# Minibinder design against a Bacillota cupin domain-containing protein

Target, a cupin domain-containing protein from Bacillota: MSEIMFGNWNEMPFRPLRQGMKQVTLAMGADDCTVTLGIVQEGHEKRPHSHPEEQVALVVAGECDYYVDGKCYHLTPGGFVTVPANVEHYIDVHDTDIPCFQMDIFGTPRPEFKEKYMEFLGSLKK

Starting binder: DKFERNLQSIEFILQNIPGVSQEDAEKYVELLKKDPEVYEEGLKAMKEYGKAILDGASPEELAEMRKKFKEWLKKR

Modelled complex:
């Protein structure tokens, strides 16, 4: 049985991910899904990639151009796009006013996100 | 419109600050719409908050920033 956990990303430390990007893993108690919230600033590393897990990308604050299969989807707060399995995608943020707070939702486990976040939290304690 | 999109982002962040009700957030957004100086300071505060996260500020430091921003808005 998955663990019941609750919280607020405002009270969670953001883990370094890549240049211009940090992330929290939100659904740490879930066994069968993965949810992350990333903060992405202008000048971040762009990283076209794909993976077997289906994904939904959603913007909660700021804005971005989100590329899926070579097409651009401009996302503003509340905006979303589906990313089918194994389709190339990436985020591109070029707004300096407010960094983009961008959520990723996977309907399948991605244990590496949970493992890396736990390692990060452990590194903050003594 | 960039102005309106920025207001939506600020509203979302305000609604997610502990201790800020939906009614308070709506009040603050209306203030931002009415006063360009308050709007520009609100944008600056949000930009500074995001940069603090990206620079590795602790949850305690971020909480203090949210408290100061909330208190600043209440005075307006």
């Amino acid at each position: 049985m998955s663990e019941i956990m609750f919280g607020n990303w405002n009270e969670m430390p953001f883990r370094p991910l890549r240049q211009g990007m940090k992330q929290v893993t939100l659904a740490m108690g879930a066994d069968d899904c993965t949810v992350t919230l990333g903060i992405v600033q202008e000048g971040h590393e762009k990283r076209p990639h794909s993976h077997p897990e289906e994904q939904v990308a959603l913007v909660v604050a700021g804005e971005c151009d989100y590329y899926v299969d070579g097409k651009c989807y401009h996302l503003t707060p509340g905006g979303f796009v589906t990313v089918p399995a194994n389709v190339e995608h990436y985020i591109d943020v070029h707004d300096t006013d407010i960094p983009c707070f961008q959520m990723d939702i996977f309907g399948t486990p991605r244990p590496e996100f949970k493992e890396k976040y736990m390692e990060f939290l452990g590194s903050l304690k003594k | 419109d960039k102005f309106e999109r920025n207001l939506q982002s600020i509203e979302f962040i305000l609604q997610n600050i502990p201790g800020v009700s939906q009614e308070d957030a709506e009040k603050y957004v209306e203030l931002l719409k009415k006063d360009p100086e308050v709007y520009e300071e609100g944008l600056k505060a949000m930009k500074e908050y995001g940069k603090a996260i990206l620079d590795g500020a602790s949850p305690e430091e971020l909480a203090e920033m949210r408290k100061k921003f909330k208190e600043w808005l209440k005075k307006r």

All structures and outcomes here were computed, and none was measured.

1. L32A+A57I+E61Q was predicted to be strongly advantageous and became the incumbent, the design on which further candidates were built. None of these positions (helix 2, a loop and helix 4) steadily touched the target before or after. Elsewhere, binder S9 and I10 gained packing against target I98, and binder I13 replaced I53 against target F101, while hydrogen bonds to target D97 and N10 disappeared. The benefit was probably indirect and could not be assigned to one mutation.

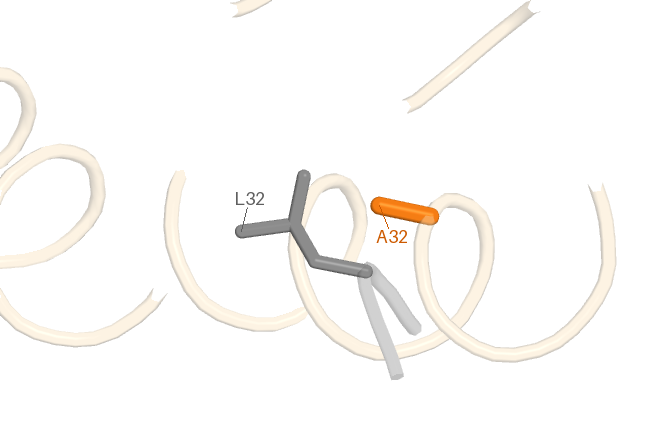
L32A, with the old side chain gray and the new one orange; target residues, blue in close-ups, are too distant to appear. Dashes in these pictures mark polar contacts in a single prediction; the discussion ignores those that don't recur across predictions.

2. K2D+P18L+L54E was predicted to be severely damaging. No reliable complex emerged. In the incumbent, binder K2 formed salt bridges with target E63 and D95, P18 rested against target N10, and L54 lay against target G20, M21, K22 and Q41. Reversing a charge near acidic residues and making a packed leucine acidic were both plausible causes.

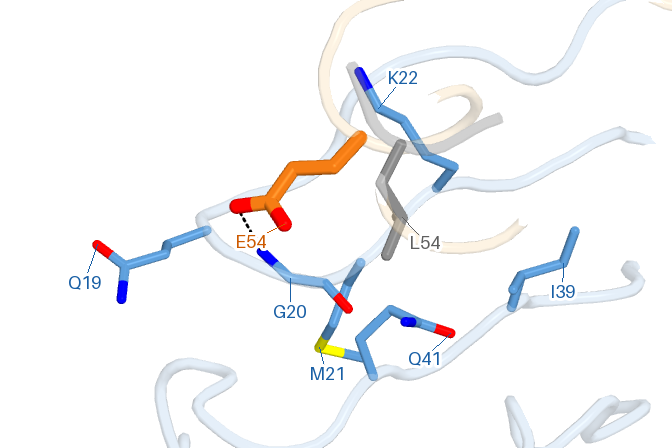
L54E with target Q19, G20, M21, K22, I39 and Q41.

3. The prediction for I17V+K33L was also strongly damaging. Binder position 17, in helix 1, only grazed target N10 with either side chain, and position 33, in helix 2, had no steady target contact. Contacts with target D97, Q41 and G20 were lost elsewhere and others gained, but these shifts did not clearly explain so large an effect.

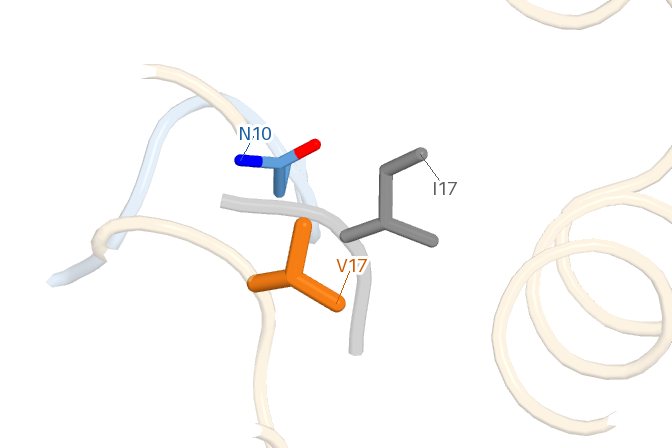
I17V beside target N10.

4. L54E alone, in helix 3, was predicted to be damaging. Glutamate kept the backbone hydrogen bond to target K22 but lost the leucine's packing against target G20, M21, K22 and Q41. Binder K2 also lost its salt bridges. The site appeared to prefer a nonpolar side chain, despite the nearby target lysine.

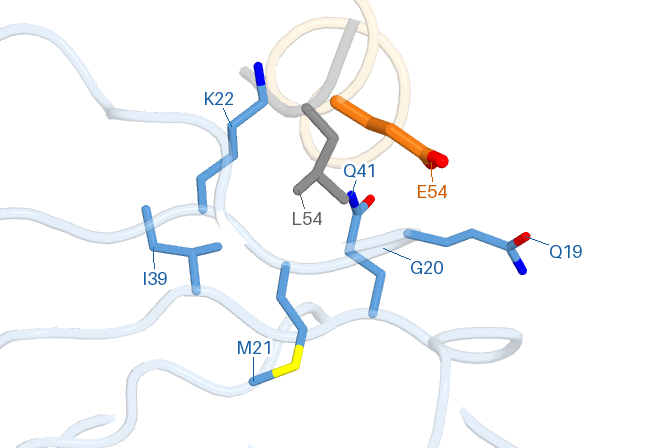
L54E among target Q19 to K22, I39 and Q41.

5. Q8W+I13W, both in helix 1, came out as damaging in the prediction. Binder W8 still lay against target P77, but W13 only brushed target A61 and F101, where isoleucine had packed. Binder S9 also lost its packing. Tryptophan may have been too bulky for the helix to sit closely, although neither mutation was tested alone.

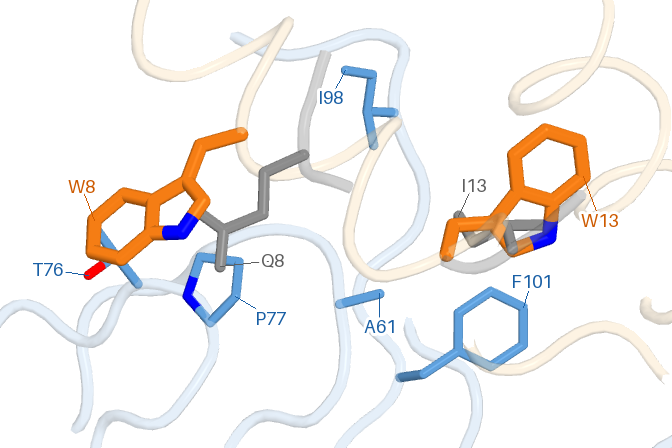
Q8W+I13W with target A61, T76, P77, I98 and F101.

6. R5K+P18L+L54Y was predicted to be highly damaging, and the binder could not be placed with confidence. In the incumbent, binder R5 formed a salt bridge with target E63 and packed against target E63 and T76. The candidate altered this contact together with those at binder P18 and L54, so the cause remained unresolved.

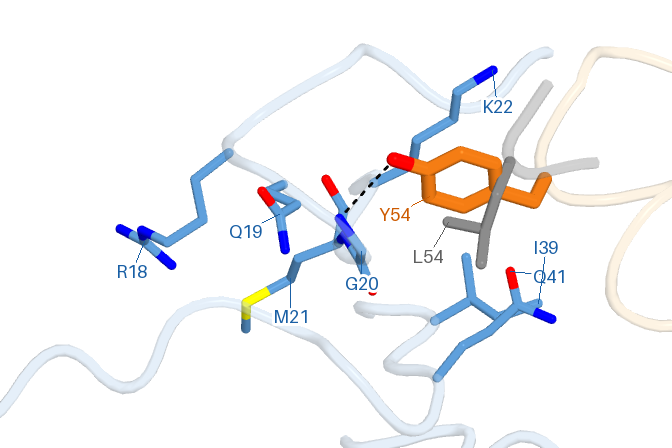
L54Y with target R18 to K22, I39 and Q41.

7. A strongly damaging effect was predicted for I13M+K47L+G56D. Binder M13 kept the isoleucine's partners and reached target W9, while D56, in a loop, gained a salt bridge with target K22. In helix 3, however, L47 lost the lysine's packing against target D97 and its backbone hydrogen bonds to target Q41 and D97. Those losses may have outweighed the new contacts.

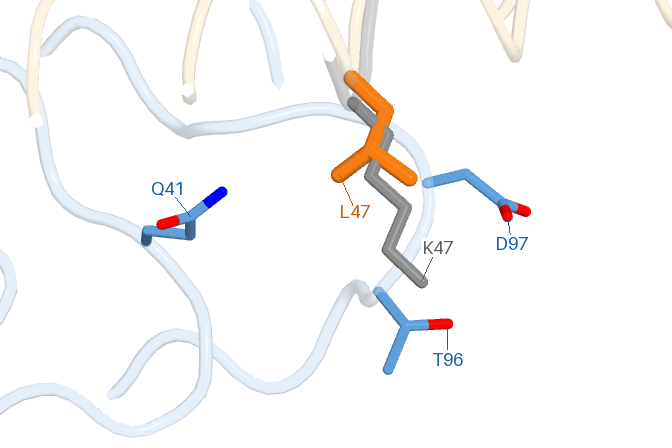
K47L near target Q41, T96 and D97.

8. N16H+Y49A+G50Q was predicted to be severely damaging and gave no dependable binding geometry. Binder N16 had packed against target W9 and made a backbone hydrogen bond to target N10, whereas Y49 and G50 in helix 3 only skimmed the surface. Disturbing N16, or adding a side chain where glycine had needed no room, could have been responsible.

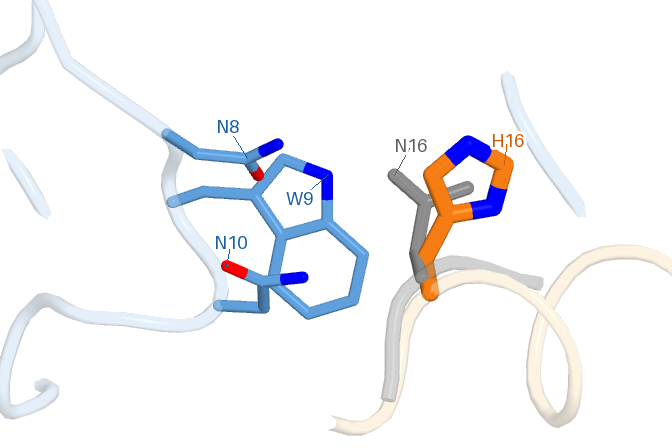
N16H beside target N8, W9 and N10.

9. I17V+P36K was predicted to be tolerated, with essentially no change, and the incumbent stayed. Valine lost the isoleucine's marginal contact with target N10, and binder position 36, in helix 3, had no steady target contact in either form. A new backbone hydrogen bond from binder K51 to target Q41 brought no evident net benefit.

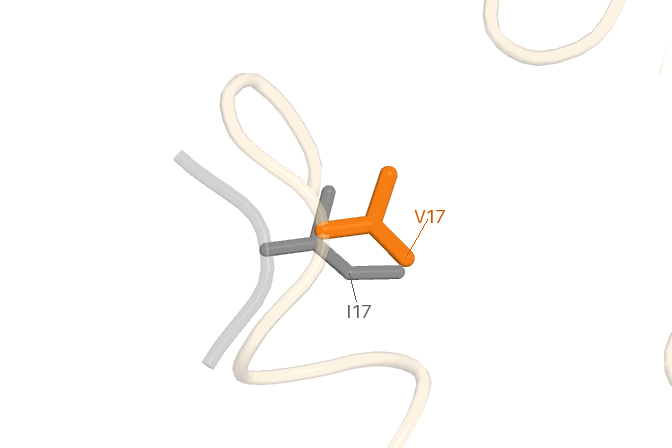
I17V, with no target residue near enough to be drawn.

10. The single mutation S9N was predicted to be strongly damaging. In helix 1, serine had fitted against target A61 and I98 and hydrogen-bonded to the backbone of target G62. Asparagine touched target G62 and I98 but lost that bond, and binder K2, R5 and Q8 each lost a contact. This suggested a tight site suited to a small hydroxyl side chain.

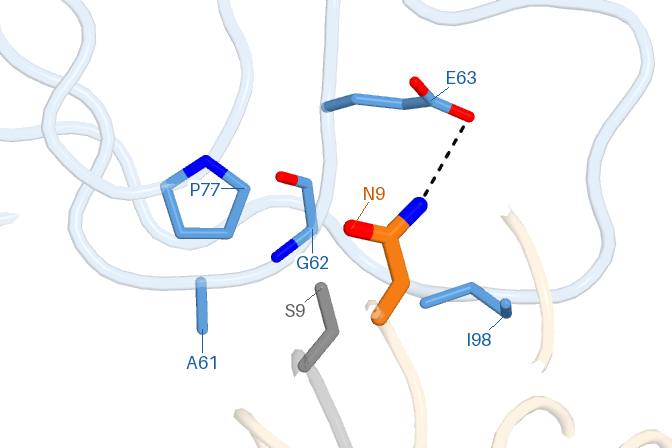
S9N with target A61, G62, E63, P77 and I98.

11. For K2D+A32G, the predicted effect was highly damaging. Binder D2 placed a negative charge near target E63, replacing the lysine's salt bridges to target E63 and D95. Repulsion was a likely contributor, though glycine at binder position 32, which made no steady target contact, may also have destabilized helix 2.

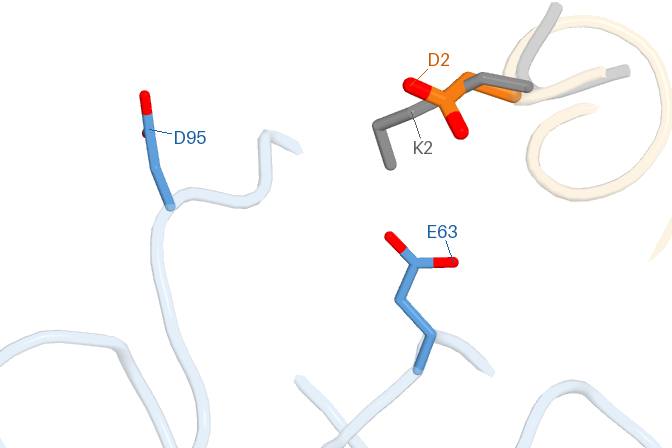
K2D near target E63 and D95.

12. P18L+Y49L was predicted to be advantageous, and both mutations entered the incumbent. Neither leucine steadily touched the target, whereas P18 had rested against target N10 and Y49 had grazed target F101. Instead, binder F12 gained packing against target W9 and I17 against target F101, and the backbone hydrogen bond of N16 moved from target N10 to W9. Removing proline may have let the end of helix 1 settle differently, but the two mutations' contributions were not separated.

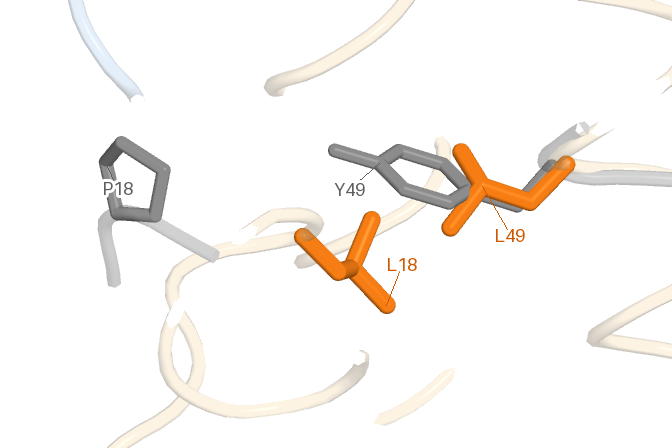
P18L+Y49L, with the old binder laid onto the new pose and no target residue close enough to appear.

13. S9F+K47E was predicted to be severely damaging. The complex could not be modelled reliably. Phenylalanine probably crowded the site where binder S9 bonded to target G62, consistent with S9N. K47E may have added repulsion by putting an acid where lysine had lain against target D97.

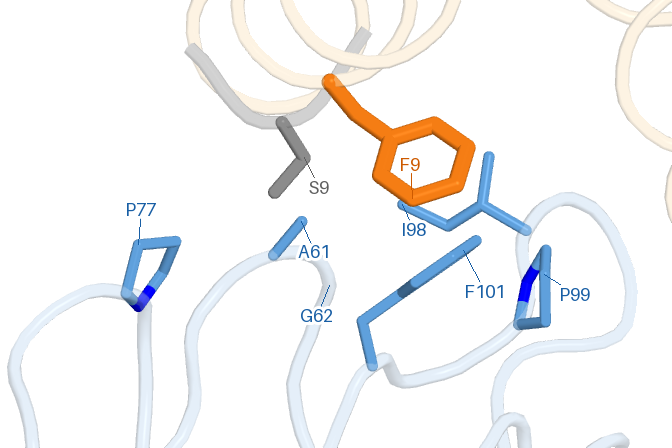
S9F with target A61, G62, P77, I98, P99 and F101.

14. The prediction for N6D+N16I+I53V was damaging. Binder D6 still touched target I98 but brought a like charge close to target D95. Binder I16 packed against target W9 without the asparagine's backbone hydrogen bond. In helix 3, V53 kept contact with target F14 and I39 but lost the backbone hydrogen bond to target K22. Any of these changes could have contributed.

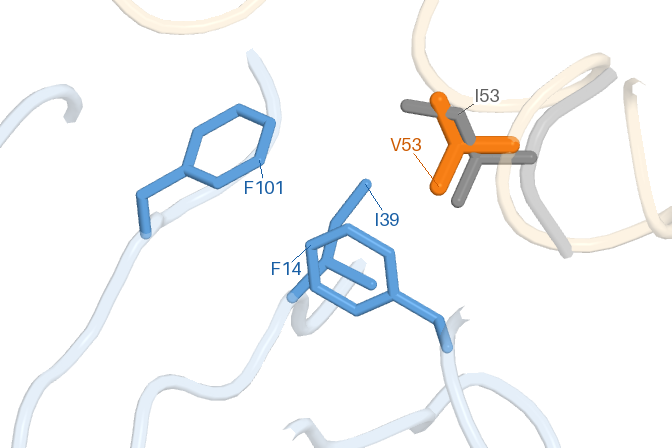
I53V with target F14, I39 and F101.

15. I13A+G56A was predicted to be strongly damaging. Binder A13 still reached target F101 but no longer target A61, while loop position 56 remained in only glancing contact with target K22. Binder K47 also lost its backbone hydrogen bond to target Q41. Reduced nonpolar bulk at position 13 was a plausible cause, as was the loss of a flexible loop glycine.

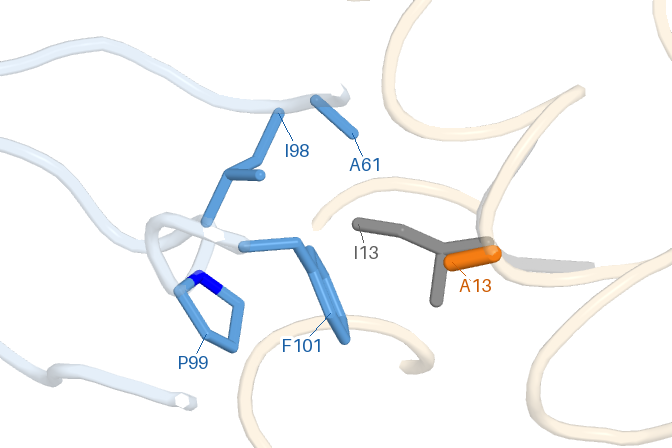
I13A with target A61, I98, P99 and F101.

16. A damaging effect was predicted for R5K+Q61L. Binder K5 stayed against target T76 but lost the salt bridge to target E63, and binder position 61 made no steady contact either way. Positive charge alone seemed insufficient at position 5, where arginine's longer reach and broad guanidinium group may have suited the glutamate better.

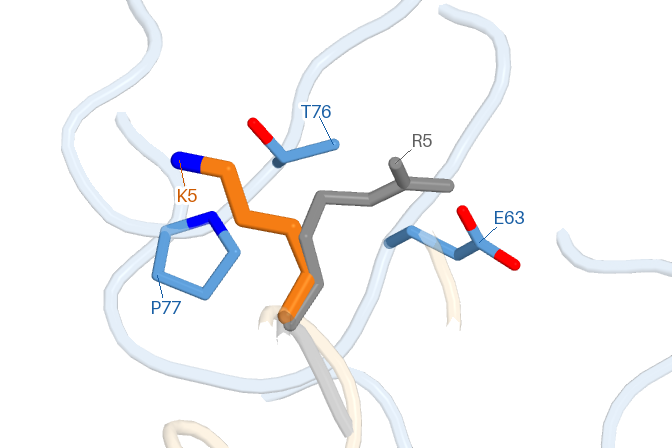
R5K beside target E63, T76 and P77.

17. I17V alone was predicted to be advantageous and was carried forward. Valine packed against both target W9 and F101, where isoleucine had engaged only F101. The backbone hydrogen bond of binder N16 returned to target N10, and S9 lost its packing against target A61. The smaller side chain may have fitted the aromatic patch better. Candidates 3 and 9 had combined I17V with other mutations and lacked P18L+Y49L, so its value appeared to depend on context.

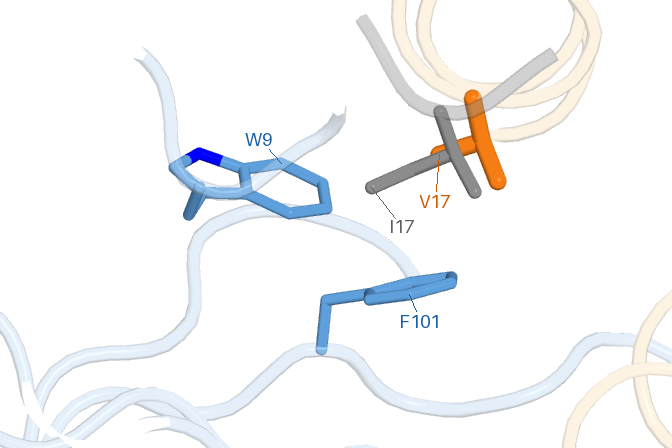
I17V with target W9 and F101.

18. L43Y+I53V+L54F, all in helix 3, was predicted to be highly damaging. Binder Y43 kept contact with target I98 and added packing and a hydrogen bond to the backbone of target D97. Binder F54 kept the leucine's partners and added target I39. V53 again lost the backbone hydrogen bond to target K22. That loss or strain from the larger rings may have mattered, but the contacts did not explain the size of the effect.

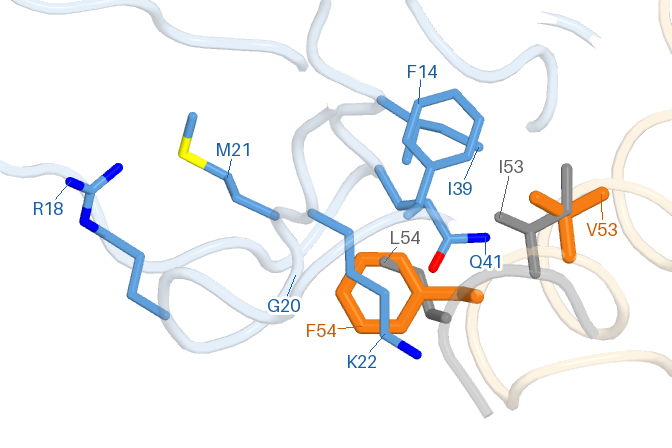
I53V+L54F with target F14, R18, G20, M21, K22, I39 and Q41.

19. L54Q was predicted to be strongly damaging. Glutamine still lay against target G20, M21 and Q41 and formed hydrogen bonds to the backbones of target M21 and I39, but it lost both the packing and the backbone hydrogen bond with target K22. As with L54E, a polar group seemed a poor substitute for leucine, perhaps because shedding its water was costly.

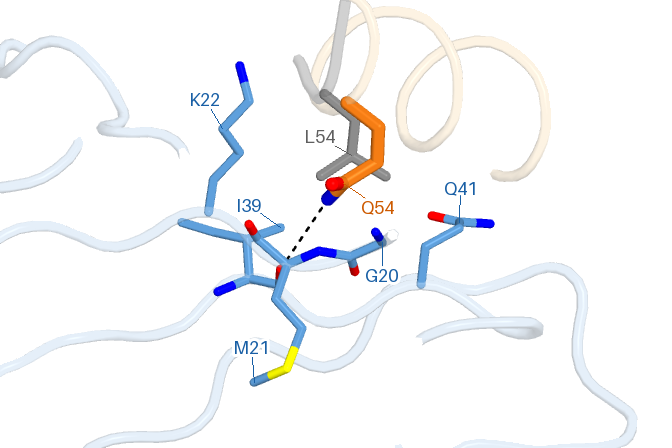
L54Q among target G20, M21, K22, I39 and Q41.

The best design overall was candidate 17, which carried I17V+P18L+L32A+Y49L+A57I+E61Q. Together these mutations were predicted to be strongly advantageous over the start, and the interface was modelled with confidence.

Final binder: DKFERNLQSIEFILQNVLGVSQEDAEKYVELAKKDPEVYEEGLKAMKELGKAILDGISPEQLAEMRKKFKEWLKKR

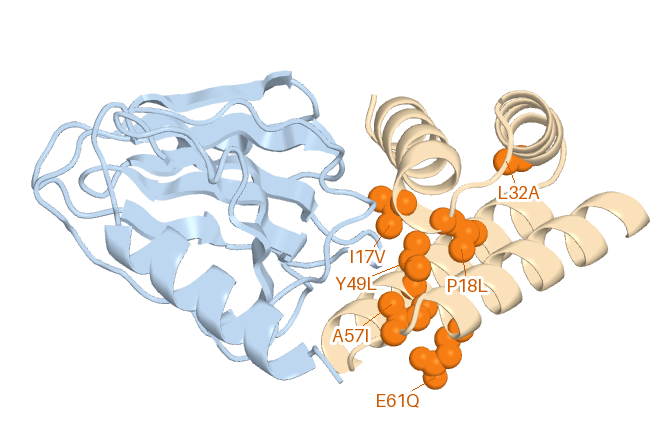
The whole final complex, with the target pale blue, the binder pale orange and side chains that differ from the start as orange spheres.

The predictions favored an interface carried by binder helices 1 and 3. On helix 1, they favored arginine at position 5 for target E63, a small serine at 9 for the backbone of target G62, and asparagine at 16 beside target N10. Binder F12, I13 and V17 covered the nonpolar patch of target W9, V60, A61 and F101, with moderately sized branched side chains preferred at 13 and 17. Binder N6, I10, L43 and M46 gathered around target I98.

On helix 3, the predictions favored lysine at 47 against target D97, isoleucine at 53 against target F14 and I39, and leucine at 54 against target G20 to K22 and Q41, with their backbone hydrogen bonds intact. Single mutations supported the preferences at 9, 17 and 54, while the rest were inferred from combined mutations or contacts alone.

The changes to avoid were a larger residue at binder position 9, a polar one at 54 and, less certainly, acids near target E63, D95 or D97 and large size changes at binder position 13. Added contacts alone did not ensure a better prediction, whereas some mutations outside the interface accompanied an improved fit.